Biochemist: This site on RNA 2',3'-cyclic phosphodiesterase from a Solirubrobacterales bacterium mixes many arginines with aromatic and aliphatic side chains. A binder has to cover greasy surface while giving charged and polar groups something in exchange for the water they lose.

The target sequence is: MAEQRARLFVALELPEPVRAALVRWRARAVEGALGLRLLAPEDLHVTLCFLGSRSVVEIDAIASACAALERRPAVESALGGALWLPARRPRVLAAELDDPEGTLASTQAQLSGALRAGGWYAPGARPFLAHVTVARVGKGARLRRRELRRPKPLRFTGSTVTLYRSRPEPVGARYEALCSVGLRAAGGG

The starting minibinder, 89 residues long, is: DYIYIYIFLFRLRREDERAFAEFTEEELSRLRLVRRSSSSSSSSDDDDIFEGVDIFEDENGNEIFYYNGQLFFEDEVDYLLSILGAAER

Predicted structure:
Amino acid sequence: MAEQRARLFVALELPEPVRAALVRWRARAVEGALGLRLLAPEDLHVTLCFLGSRSVVEIDAIASACAALERRPAVESALGGALWLPARRPRVLAAELDDPEGTLASTQAQLSGALRAGGWYAPGARPFLAHVTVARVGKGARLRRRELRRPKPLRFTGSTVTLYRSRPEPVGARYEALCSVGLRAAGGG
Amino acid sequence: DYIYIYIFLFRLRREDERAFAEFTEEELSRLRLVRRSSSSSSSSDDDDIFEGVDIFEDENGNEIFYYNGQLFFEDEVDYLLSILGAAER
């Protein structure tokens, strides 16, 4: 019998003010463009590790590996520059994240290490690029212009890391939260 | 198309077979290989952003990427790009 499988990824959740800022910035960035698919505000996230196709029986073990983050401080980040990715023949519009204290990168690195130890993740050849995808570019899309104004450099605290199942749907992928890990709030000291 | 399945099956390794286990044989027969991971672009350096990536198209023209033993569907390409380091700065 065929083993049931799920497409999985682990992401840092974005606070509502950040999602709202990204939606507002995106509206200006895509003005006059055709053929873009805009991500719903509730679907905006920062992917830390993409796991791809996994057997559903592995989900509990994967969730346990994510729990290694429980003792980490919350991520302190900010909206950074804007990009079409790739620059030539773009497939997505994204905002980069600034990581001035390295807390986003170190959180991703710990998660990556735990998932790699379990055999569920292998890092790419290049450094982790922290970003938020806000729109996808269809094959026949027409962009009015390529220059991008960056979003306002809104600082934020990311305190929840969630394991998601991605389900393909005709109108786009649907994300289902499987478990979440709360990072520790910043203390006085 | 038997030609795409034939070439594809002869190139698969055991780990590749696991990655493609999500497809039926019929679905596999409809994939078209657009870019081989071993080929290099003859254009500018930016055209090598997908170095090491096989790119397929399904019957509807949607892109499917294969890199390092994993499939990335068109709605997942940003995850692939993040690990390829494709941002310009």

Structural biologist: All the structures and binding effects we discuss are computed, and none is measured at the bench. Each candidate is compared with its parent, the best design up to that point.

Biochemist: Take the binder mutations Ser44Trp/Glu76Tyr, both in loops. Ser44 hydrogen-bonds to target Arg88, while Glu76 forms a salt bridge with target Arg7 and rests against target Phe50. What happens?

Structural biologist: A large predicted loss, with no reliable placement of the binder. Bulky rings may fit poorly where polar side chains met arginines, but either mutation could be responsible.

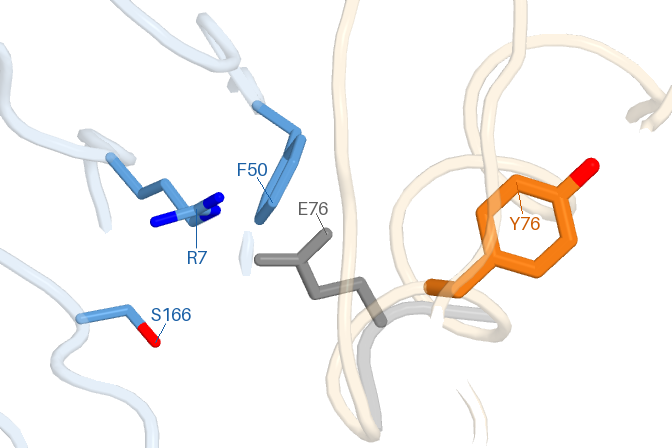
Glu76Tyr near target Arg7, Phe50 and Ser166, with the old side chain gray, the new one orange and target residues blue. Only one of the repeated predictions is pictured each time, with dashes for its possible hydrogen bonds; the text goes by what most predictions agree on, which may be fewer bonds.

Biochemist: What about Leu71Val/Ile83Glu? Leu71, on a strand, hydrogen-bonds to target Arg7 through its backbone. Helical Ile83 only grazes the target around Tyr121.

Structural biologist: Predicted binding is essentially unchanged, so the parent stays. Val71 keeps the backbone bond, and Glu83 hydrogen-bonds to target Tyr121. Other contacts appear too, but binder Asp47 loses its salt bridge to target Arg88, so the changes may cancel.

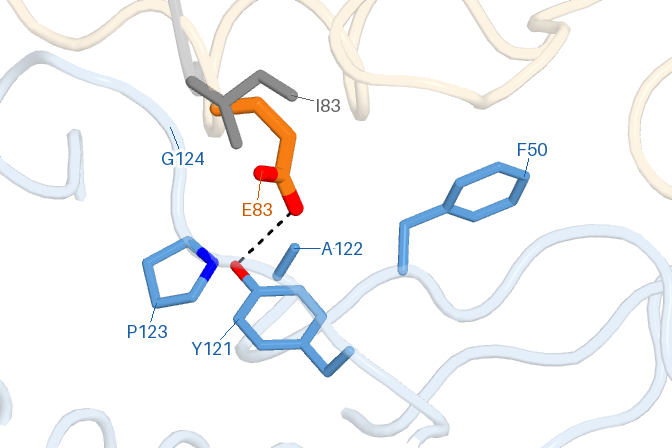
Ile83Glu with target Phe50 and Tyr121 through Gly124.

Biochemist: And Asn68Thr/Glu76Met? Loop residue Asn68 has no lasting contact, and Glu76 again gives up its carboxylate beside target Arg7 and Phe50.

Structural biologist: That pair is predicted to diminish binding sharply, and no dependable complex emerges. Methionine plausibly leaves the arginine without a polar partner, though Thr68 may contribute.

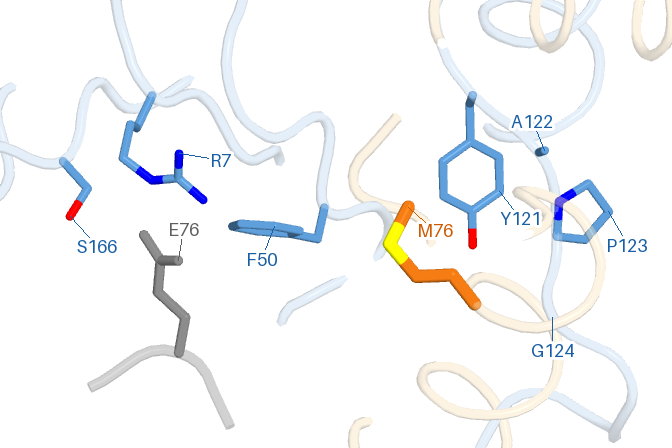
Glu76Met, overlaid on the parent's pose, near target Arg7, Phe50 and Ser166.

Biochemist: Ser43Gln lengthens a loop residue that has no regular partner on the target. Does it matter?

Structural biologist: The prediction is neutral. Glutamine finds no partner either, which suggests this position contributes little.

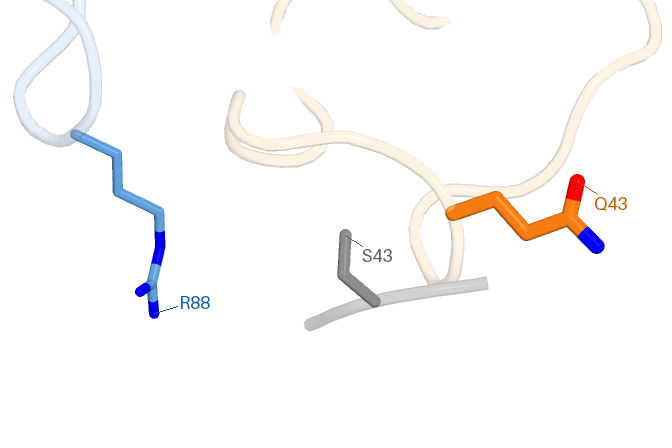
Ser43Gln with target Arg88.

Biochemist: How does Ile83Glu/Ala87Met fare? Ile83 skims the target near Tyr121, and Ala87, in a loop, lies against target Leu129.

Structural biologist: It comes out level with the parent. Glu83 again bonds to target Tyr121, but Met87 makes no persistent contact, and the bridge from binder Asp47 to target Arg88 disappears. It looks like an even trade.

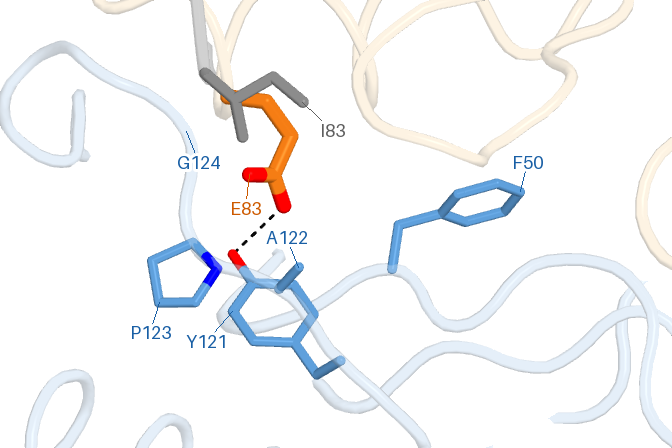
Ile83Glu alongside target Phe50, Tyr121, Ala122, Pro123 and Gly124.

Biochemist: Consider Phe72Glu/Ile83Thr. Strand residue Phe72 sits against target Phe50, and Ile83 has only its glancing contacts.

Structural biologist: The predicted loss is large, and the binding arrangement becomes uncertain. Putting a charge where two aromatic rings met is the likelier cause, since position 83 accepts glutamate, but the two mutations aren't separated.

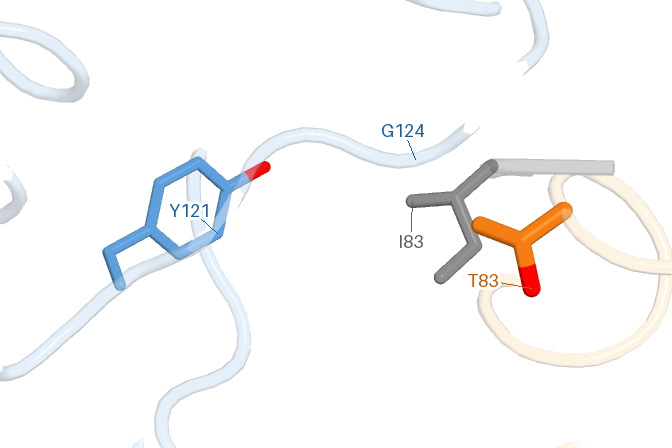
Ile83Thr with target Tyr121 and Gly124.

Biochemist: Glu76Asp shortens the acid that touches target Arg7 and Phe50. What follows?

Structural biologist: No appreciable change in predicted binding. Aspartate keeps both the salt bridge and the ring contact, so a shorter polar group apparently suffices. The starting design is still the parent.

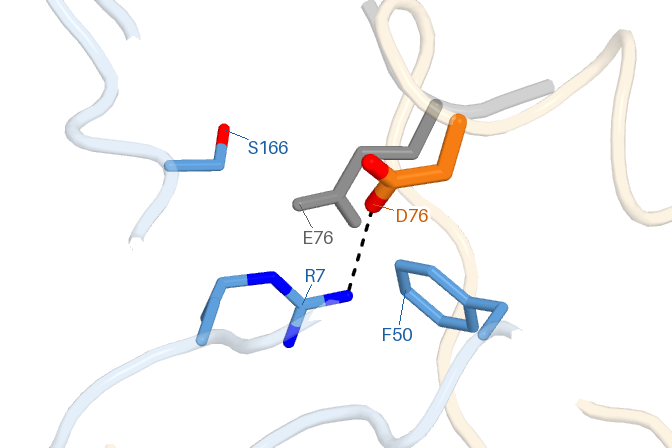
Glu76Asp beside target Arg7, Phe50 and Ser166.

Biochemist: What of Val34Ile/Glu76Gln? Val34 is a strand residue with no stable target contact, and the acid bridging to target Arg7 becomes an amide.

Structural biologist: This is predicted to boost binding, and both mutations pass into the new parent. Gln76 hydrogen-bonds to target Arg7 and still touches target Phe50. Binder Asn62, Phe73 and Asp75 gain contacts with target Pro170, Pro168 and Ser166, respectively, while contacts with target Arg136 drop away. I infer that position 76 needs hydrogen bonding more than charge, although Ile34 may share the credit.

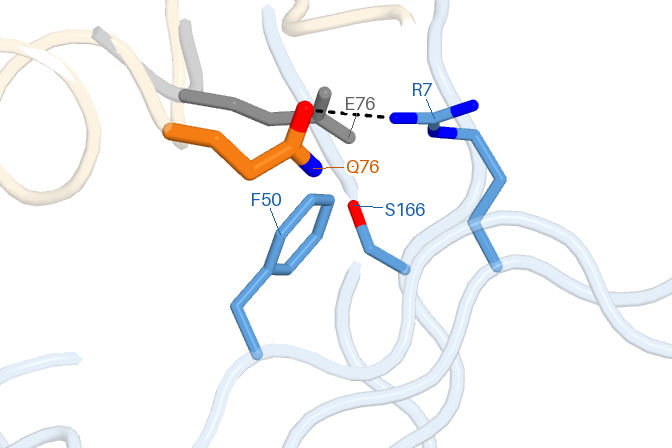
Glu76Gln beside target Arg7, Phe50 and Ser166.

Biochemist: On that parent, Phe73Lys replaces a loop ring lying against target Arg7 and Pro168. The result?

Structural biologist: A predicted loss. Lys73 hardly reaches that arginine and leaves the proline, and contacts gained elsewhere don't compensate. A flat ring probably suits both surfaces, whereas lysine brings positive charge toward positive charge.

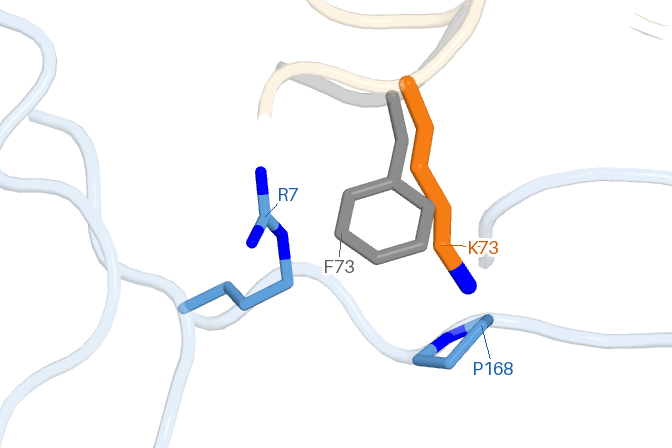
Phe73Lys with target Arg7 and Pro168.

Biochemist: And Glu22Asp? This loop glutamate makes a salt bridge to target Arg7 and a hydrogen bond to target Ser53.

Structural biologist: Modelled binding holds steady, and the parent stays. Asp22 keeps both interactions and adds a bridge to target Arg5. An extra ion pair may earn little when water competes for both charges.

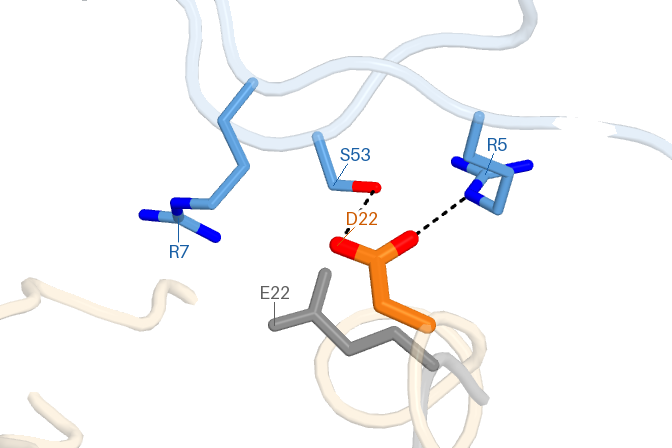
Glu22Asp with target Arg5, Arg7 and Ser53.

Biochemist: Asp78Gln/Leu84Tyr changes two helix positions. Asp78 hydrogen-bonds to target His131 and Thr133 and touches target Val92, while Leu84 just brushes target Arg126. How does it do?

Structural biologist: It is predicted to diminish binding greatly, leaving no trustworthy pose to inspect. Glutamine may be too long, or lack the charge, to reproduce aspartate's bonds, but I can't exclude an effect of the tyrosine.

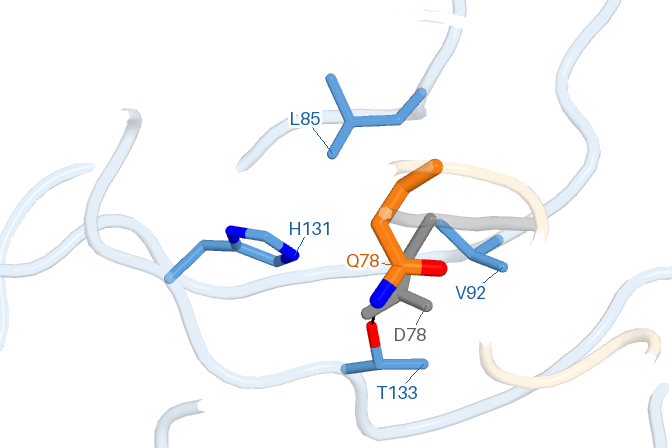
Asp78Gln among target Leu85, Val92, His131 and Thr133.

Biochemist: Then Asp78Leu alone, against the same target valine, histidine and threonine?

Structural biologist: Another large predicted loss. Leucine nestles against target Leu85, Val92 and His131, but its side chain cannot hydrogen-bond. Binder Gln76 also loses its bond to target Arg7. Hydrophobic contact seems a poor substitute for satisfying the histidine and threonine.

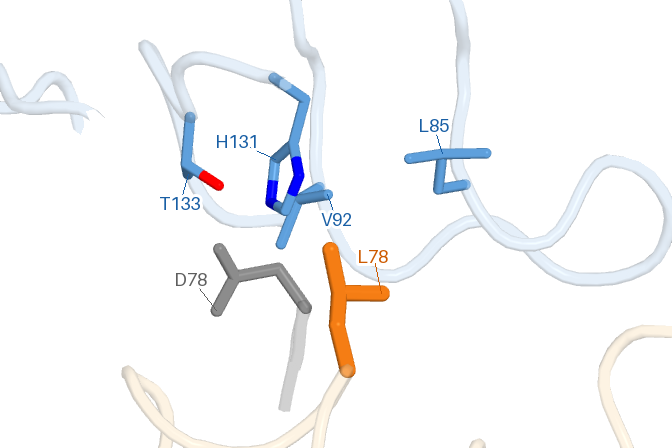
Asp78Leu among target Leu85, Val92, His131 and Thr133.

Biochemist: What does Asp46Ala/Tyr79Pro do? In this parent, loop residue Asp46 has no consistent contact. Helical Tyr79 leans on target Phe50 and hydrogen-bonds to target Tyr121.

Structural biologist: It brings a steep predicted loss. Pro79 still touches the phenylalanine, but the binder shifts, and its Asp78 loses the contact with target Val92 and the bond to target His131. Proline may distort the helix carrying that aspartate, though removing Asp46's charge could also matter against such a basic site.

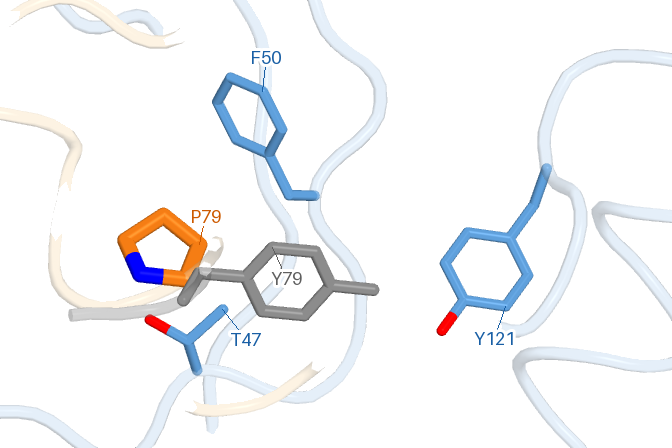
Tyr79Pro with target Thr47, Phe50 and Tyr121.

Biochemist: How about Gln70Arg, at a strand position resting on target Phe50?

Structural biologist: Predicted binding is about the same. Arg70 keeps that contact and bonds to the phenylalanine's backbone, but binder Asn62, Leu71 and Phe73 each lose an interaction, perhaps offsetting it.

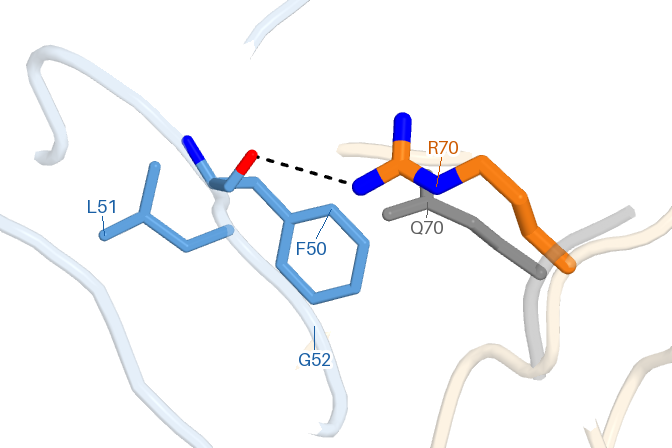
Gln70Arg with target Phe50, Leu51 and Gly52.

Biochemist: And Ser44Asp/Leu71Asn? Ser44 now has no settled partner, and Leu71 has its backbone bond to target Arg7.

Structural biologist: Together they are predicted to diminish binding. Asp44 stays unengaged and Asn71 keeps the bond. Binder Asn62 loses its bond to target Pro170, but that also happens with Gln70Arg at no net cost, so the contacts don't explain this result.

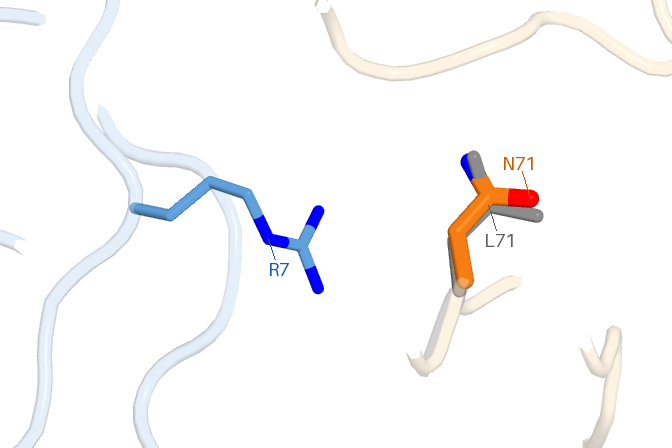
Leu71Asn with target Arg7.

Biochemist: Tyr79Val puts a small branched side chain where the ring meets target Phe50 and Tyr121. What comes of it?

Structural biologist: A predicted gain, making this candidate the parent. Val79 keeps the contact with target Phe50 and gives up the hydrogen bond to target Tyr121. A compact nonpolar group may fit more easily, but no new contact accounts for the improvement.

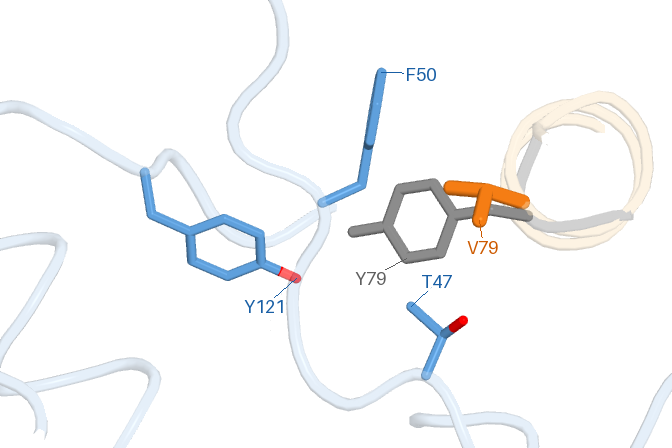
Tyr79Val with target Thr47, Phe50 and Tyr121.

Biochemist: What about Leu71Val/Phe72Tyr? These strand neighbours supply the backbone bond to target Arg7 and a ring against target Phe50.

Structural biologist: The prediction is effectively a tie, so neither mutation is kept. Both interactions survive, presumably because valine offers the same backbone and tyrosine a similar ring.

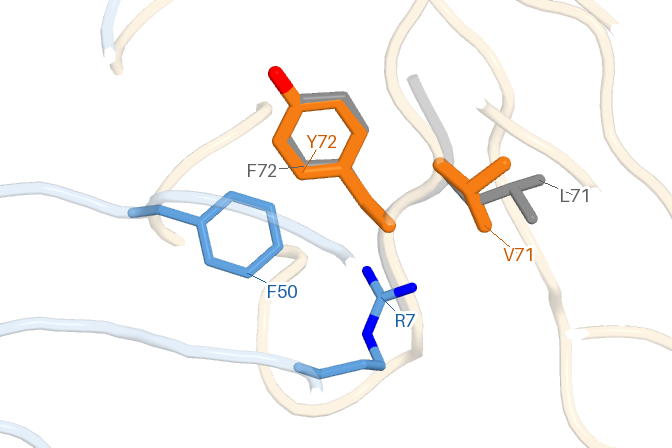
Leu71Val/Phe72Tyr with target Arg7 and Phe50.

Biochemist: Which design comes out best overall?

Structural biologist: The one carrying Val34Ile/Glu76Gln/Tyr79Val. It is a predicted gain over the start, and its interface is modelled with confidence.

Its sequence is: DYIYIYIFLFRLRREDERAFAEFTEEELSRLRLIRRSSSSSSSSDDDDIFEGVDIFEDENGNEIFYYNGQLFFEDQVDVLLSILGAAER

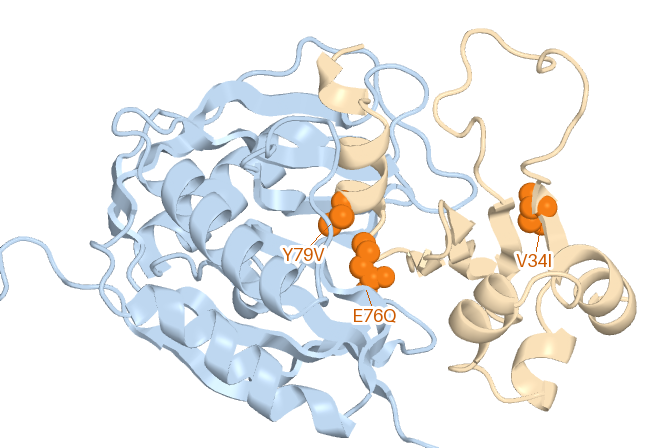
The whole final complex, with the target pale blue, the binder pale orange and the side chains of Val34Ile/Glu76Gln/Tyr79Val as orange spheres.

Biochemist: So what does this target want from a binder?

Structural biologist: The predictions favor well-placed polar groups next to nonpolar packing. On the binder, that means aspartate at 78 to hydrogen-bond with target His131 and Thr133, and a hydrogen-bond acceptor at 76 for target Arg7. The best design has glutamine there, though either acid is tolerated. Target Phe50 is best covered by an aromatic ring at binder position 72 and a compact valine at 79, while binder Phe73 lies against target Arg7 and Pro168. Around these, binder Glu22, Glu57 and Glu63 pair with target Arg7, Lys139 and Arg91, respectively.

The predictions argue most directly against leucine at binder position 78 and lysine at 73. Paired mutations also cast suspicion on tyrosine or methionine at 76, glutamate at 72, glutamine at 78 and proline at 79. Extra polar contacts from positions 22, 70 and 83 bring no clear predicted gain, so a new bond is best judged by what happens to the whole interface.